# Shaping a nanobody against a bacterial phosphatase domain

The target is a phosphotyrosine protein phosphatase I domain-containing protein from Clostridia: MKRILFVCTGNTCRSSMAEALLRHLLDKEGLAGKFAISSAGTSAYPGMPASHNAVQALCDAGIDLSRHYSSCVDNASIDSADLILTMTASHKLHLLQLRPDAAFKTYTLTEYCEAAGKADIYDPFGGDLDIYINCRDEISKYIELLVKKLKEEGED

The starting binder is a 117-residue nanobody: QVQLVESGGGLVQAGGSLRLSCAASGISFILSSMAWYRQDPGKQRALVARITTEILIYYDDSVKGRFTISRDNAKNTVHLQMNSLKPEDTAVYYCNAFDFRRRRSYWGQGTQVTVSS

Folding the sequences together gives this model.
């Protein structure tokens, strides 16, 4: 069981969508039993639902995000994760300032998925539904690369 | 150099079928959302279908059930299967790619589809 933690700021937009998209694709690939997927925020207020536009954007893709509740990054979540994937370089920096010893397992999503990846996942907060849909689509492309990489790890 | 090359357009009678193909090079295909647009004379290009992933597919209401978009990531191609064609489907069809890595949109030169009654 490999534990993957997605991290953004509030855990109501980007990281919640990434968690749901990865869980959904792993389920479709028959890999759900091999991975535990979670998400958290560097500055989350615990127990908040995903933003309305994030829920709607995933609903359009047939994925139910309405049961998501935010969590704040803490020592337990960092310690339990085998891989930590942050939505931006700033999230990665924040996490490593709290826990420098986690550097070996902490990457931005884009840098983990491709060798030249330096892009940050755009923050859709405060935007309309179209902005959230664009964010969902960008995350989804990187999730496809992530699943390919995870499958290659398991084929030893 | 980015290239999107459409093929498969032409003249067909109403009720017929066509399959449009678009071969992409010079883009990060796996990190791209692929689409087909149509353009009528004097109008803006209108989205017909988009495929980002196998679960993220959009169709305009006018083509649902008749058109199917698909992509082949191994061959860097996207296709539009156009069935039950109607005269109102007559337009120039453009392949479009939005490359998330480059954050840019790219267009093909277009292919003419003509449906006669």

The site is largely helical. It combines charged target residues, including R136, D137, E138, K141 and E144, with nonpolar ones such as L21, L25 and A61. All three of the nanobody's binding loops, CDR1 to CDR3, reach it. Numbering runs sequentially along each chain rather than following an antibody scheme.

Every structure and binding change here is a computational prediction, not a laboratory observation.

## The loops around target K141

Step 1 combines L31F and R101T. Binder L31 rests against target K141, Y142 and L145, while R101 forms a salt bridge with target E114. The pair leaves the predicted hold looser than the starting design's. F31 keeps only target Y142, and T101 finds no steady partner, so lost packing and lost charge pairing could both contribute.

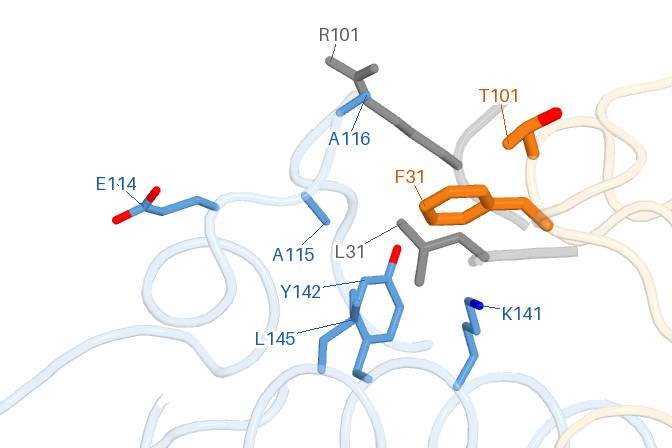
L31F and R101T near target E114, K141 and Y142, with old side chains gray, new ones orange and target residues blue. In every panel, a dashed line is a polar contact in that particular model; the description keeps to bonds found in a majority of the models.

Step 2 tries L56F and F100K. Binder L56 touches target A61 and R136, and F100 lies across target D137, E138 and K141. Against the starting design, this variant is predicted to bind far more weakly. It settles into no reliable pose, so contacts cannot explain why.

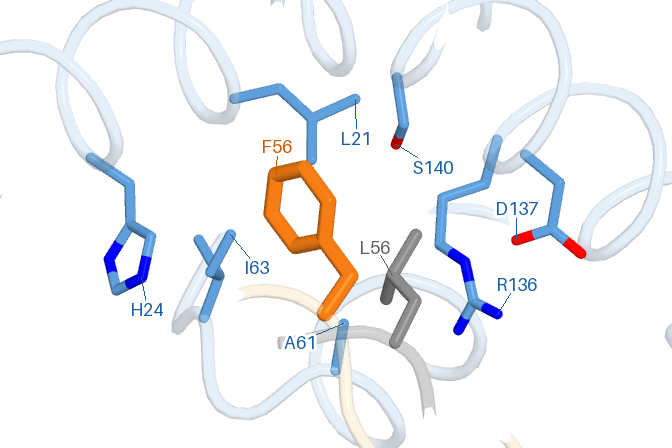
L56F among target L21, A61, R136 and S140.

Step 3 pairs T52Q with F100Y. Binder T52 hydrogen-bonds to target D137 and, like F100, leans on target D137 and K141. What this does to predicted binding is reduce it sharply. The variant's placement is uncertain; perhaps the longer glutamine crowds the helix.

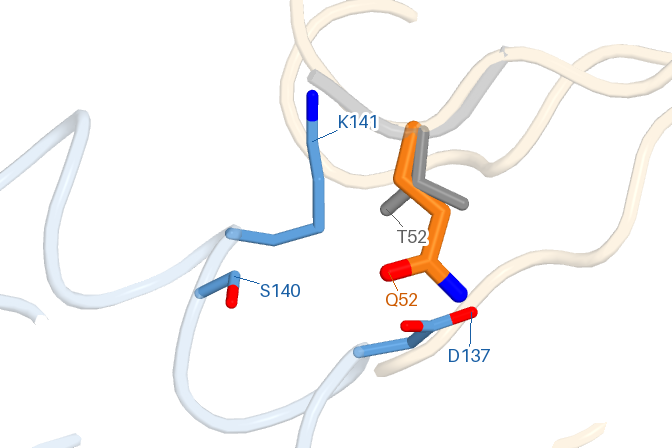
T52Q by target D137, S140 and K141, with the variant laid onto the earlier design's pose.

## CDR2 and its CDR1 neighbors

Step 4, again from the start, makes T52A and L56F, replacing the threonine bonded to target D137 and the leucine beside target A61 and R136. The predicted verdict is an improvement, and both substitutions carry forward. A52 still touches target D137, which now hydrogen-bonds to binder S33. F56 keeps leucine's contacts and adds target L21 and S140, suggesting that the ring fills this patch better. In hindsight, F100K is the likelier problem in step 2.

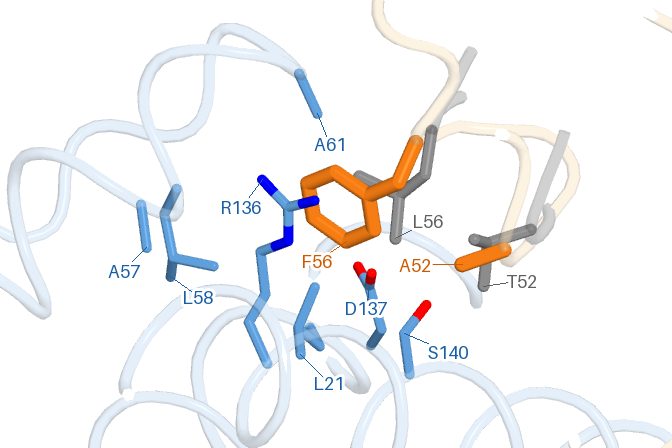
L56F and T52A near target L21, A61, R136, D137 and S140.

Step 5 introduces I30S and I55V. In the best design so far, I30 touches target K141, and I55 touches target L25 and A61. With both in place, the nanobody becomes a far tighter binder in the prediction, and this is the new best design so far. S30 only grazes target K141, while V55 keeps target L25. Binder L31 and S33 gain packing against target K141 and D137, respectively. Smaller side chains may let the loops settle, though the contacts do not fully explain so large a gain.

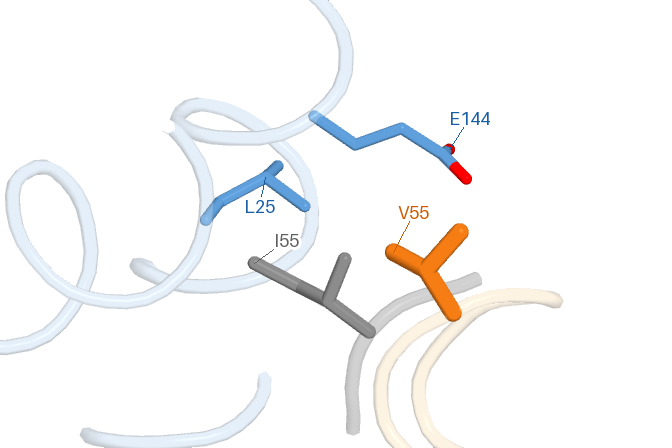
I55V with target L25 and E144, the old binder laid onto the new pose.

Step 6 makes S33D and Y58H. Binder S33 hydrogen-bonds to target D137, and Y58 lies against target A61 and R136. These leave the modelled grip far looser than that of the best design so far. D33 gains a salt bridge to target K141 but puts negative charge beside target D137, and H58 has no lasting contact. Repulsion and lost packing are both plausible causes.

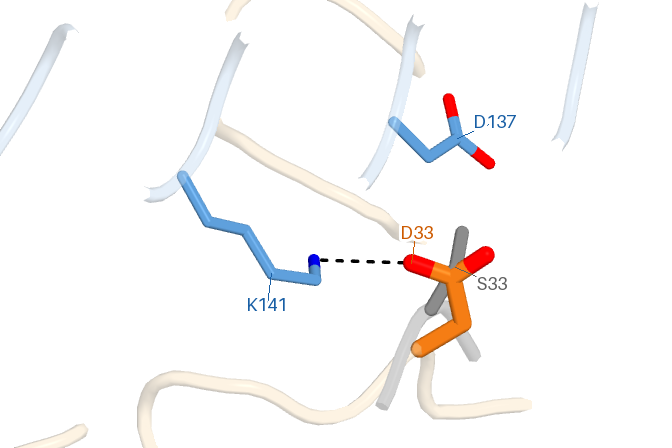
S33D beside target D137 and K141.

## CDR3 and the aromatic contacts

Step 7 combines F100Y and R103N. F100 covers target D137, E138 and K141. R103 forms a salt bridge with target E138, hydrogen-bonds to the backbone of target D120 and touches target Y122. Compared with the best design so far, the variant is expected to bind more weakly. Y100 bonds to the backbone of target D137 but loses K141, and N103 keeps only target Y122. Short, neutral asparagine probably cannot replace arginine's reach and charge.

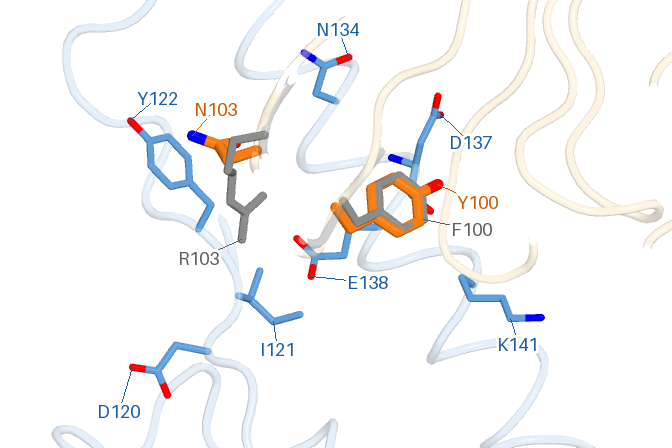
F100Y and R103N with target D120, Y122, D137, E138 and K141.

Step 8 tries F56L and R101G. F56 now sits against target L21, L25 and S140, and R101 against target A119. The computed effect on binding is a steep reduction. L56 shifts to target A61, R136 and D137, away from the leucines, and G101 has no steady contact. Binder Y58 also loses its packing and R103 its salt bridge, so the disruption appears to spread.

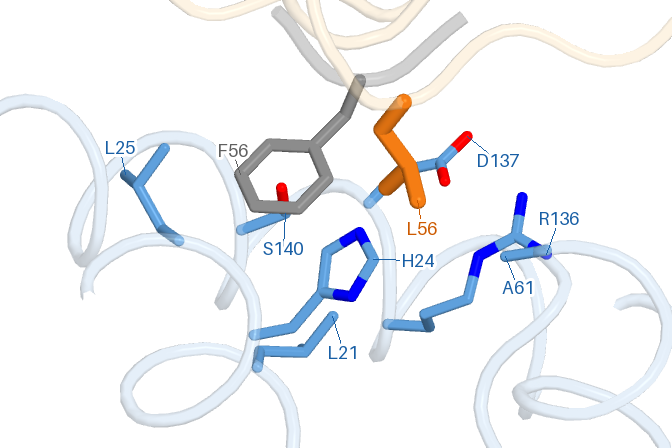
F56L among target L21, L25, A61, R136 and S140.

Step 9 makes T53N and F98H. T53 rests on target K141 and E144, and F98 on target N134. In sum, the prediction is a major setback. N53 hydrogen-bonds to target S140 and E144, but H98 scarcely reaches target N134, and binder S33 loses target D137. The new hydrogen bonds apparently do not repay what is lost.

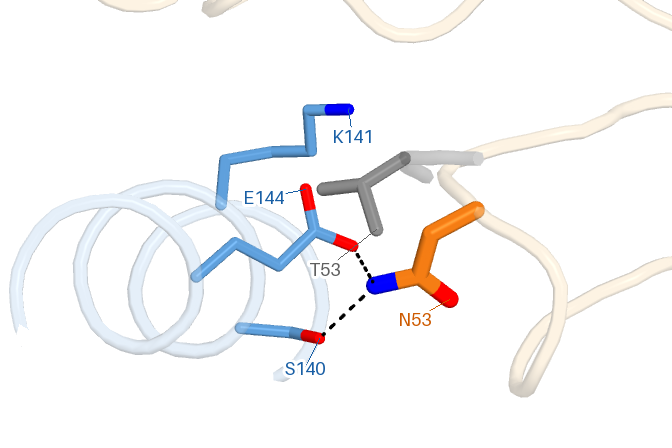
T53N beside target S140, K141 and E144.

## Along CDR2, from target E144 to A61

Step 10 introduces T53R and V55Y, enlarging the residues that meet target K141 and E144, and target L25, respectively. The nanobody becomes a far weaker predicted binder. No dependable pose emerges, though excess bulk is a reasonable guess.

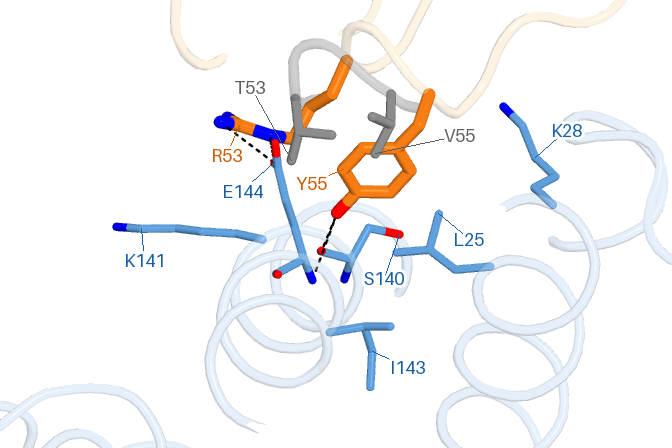
V55Y and T53R near target L25, K28, K141 and E144.

Step 11 pairs T53S, facing target K141 and E144, with Y58L, where the ring spans target A61 and R136. This leaves the predicted hold looser than in the best design so far. S53 keeps threonine's partners, while L58 loses target R136. A flat ring may suit that arginine better, although threonine's missing methyl could also matter.

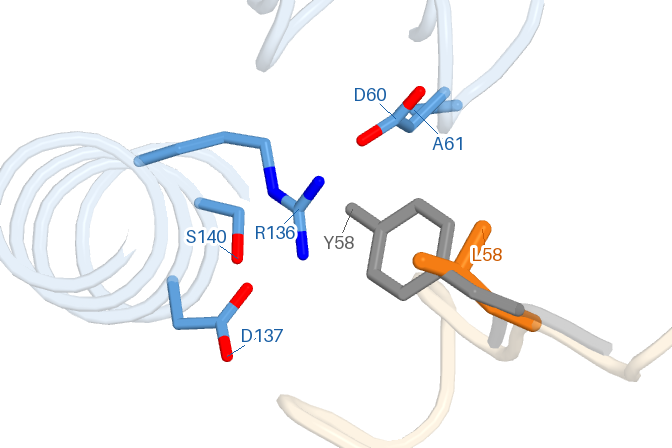
Y58L near target D60, A61 and R136.

Step 12 tries L31Y and Y58F. L31 touches target K141, and Y58 target A61 and R136. The variant and the best design so far are predicted to bind about equally, and neither substitution is kept. F58 preserves tyrosine's contacts, suggesting that the hydroxyl is dispensable. Y31 adds a hydrogen bond to target E114 and contact with target Y142, with no evident net benefit.

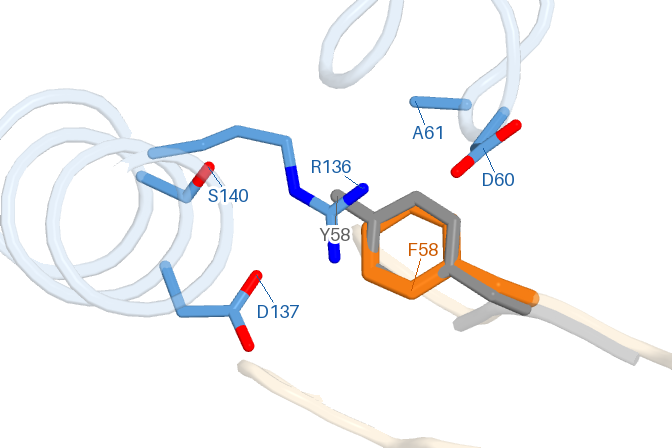
Y58F near target D60, A61 and R136.

Step 13 makes T53I, beside target K141 and E144, and F56Q, at the ring touching target L21, L25 and S140. What the pair does to modelled binding is reduce it greatly. There is no trustworthy pose to inspect, but polar glutamine seems a poor partner for the target's leucines.

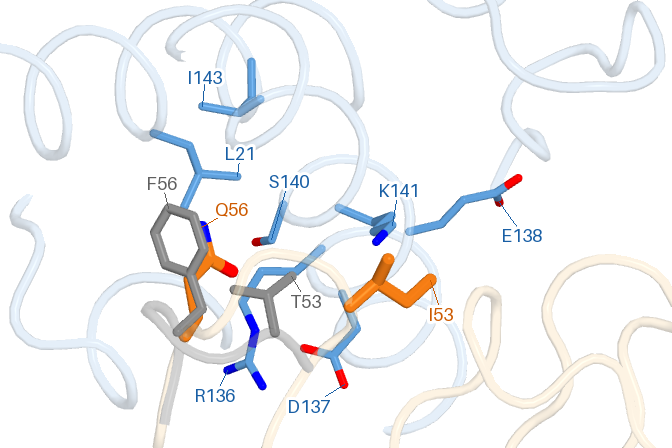
F56Q and T53I near target L21, S140 and K141, with the variant laid onto the earlier design's pose.

Step 14 combines A52K and Y58Q. A52 sits against target D137, and Y58 against target A61 and R136. The predicted result is a large setback. The binder cannot be placed with confidence. Lysine could in principle pair with target D137, but it may not fit, and the ring at binder position 58 is gone too.

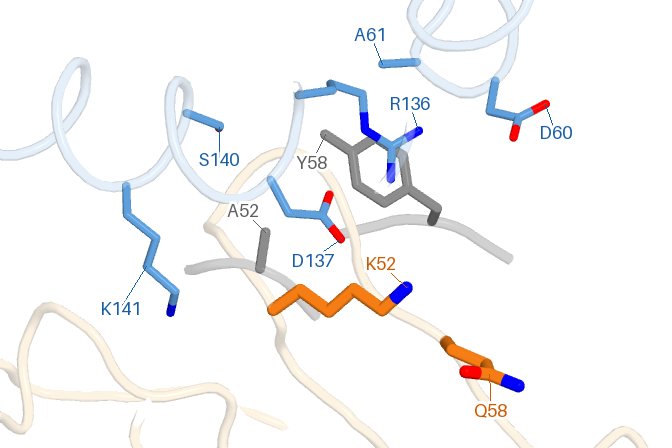
A52K and Y58Q with target A61, R136, D137 and K141.

Step 15 introduces V55I and S105D. V55 touches target L25, while S105, in CDR3, has no steady target contact. With these, the nanobody becomes a much weaker binder in the prediction. I55 still meets target L25 and D105 remains unengaged, so direct contacts explain little. Binder L31 and S33 lose the packing gained in step 5, hinting that isoleucine shifts the fit, but the added negative charge may also count.

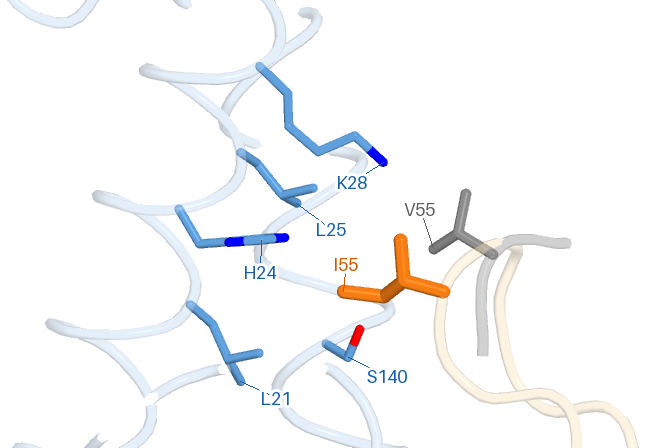
V55I near target L21, H24, L25 and K28, the old binder laid onto the new pose.

Step 16 pairs F56L with R101Y, changing the ring on target L21, L25 and S140 and the arginine on target A119. They leave the computed hold far looser. L56 moves to target A61 and R136, binder Y58 loses those same partners, and Y101 only brushes target G117. The resemblance to step 8 points toward F56, although both steps also remove R101.

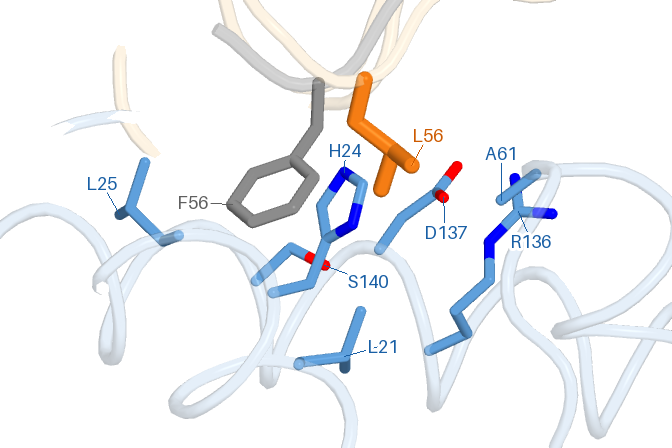
F56L with target L21, L25, A61, R136 and S140.

## The interface as a whole

The best design overall comes from step 5. It carries I30S, T52A, I55V and L56F, has a confidently modelled interface, and is predicted to bind far better than the start.

Its sequence is: QVQLVESGGGLVQAGGSLRLSCAASGISFSLSSMAWYRQDPGKQRALVARIATEVFIYYDDSVKGRFTISRDNAKNTVHLQMNSLKPEDTAVYYCNAFDFRRRRSYWGQGTQVTVSS

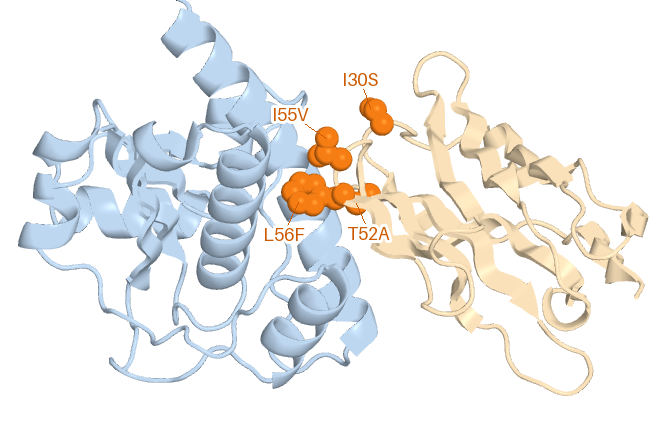
The final complex, target pale blue and binder pale orange, with side chains that differ from the start as orange spheres.

Because substitutions come in pairs, preferences at single positions remain inferences. The predictions favor aromatic rings in CDR2: phenylalanine at binder position 56 against target L21 and L25, and tyrosine or phenylalanine at 58 against target A61 and R136. Around them, they favor the compact binder residues S30, A52, T53 and V55.

On the charged side, they favor keeping binder S33 bonded to target D137, F98 on target N134, and F100 across target D137, E138 and K141. Binder R101 and R103 supply long, positive side chains that reach target A119 and E138, respectively.

The predictions discourage bulky side chains at binder positions 52, 53 and 55, negative charge beside target D137, and giving up aromatic packing, even when new polar contacts appear elsewhere.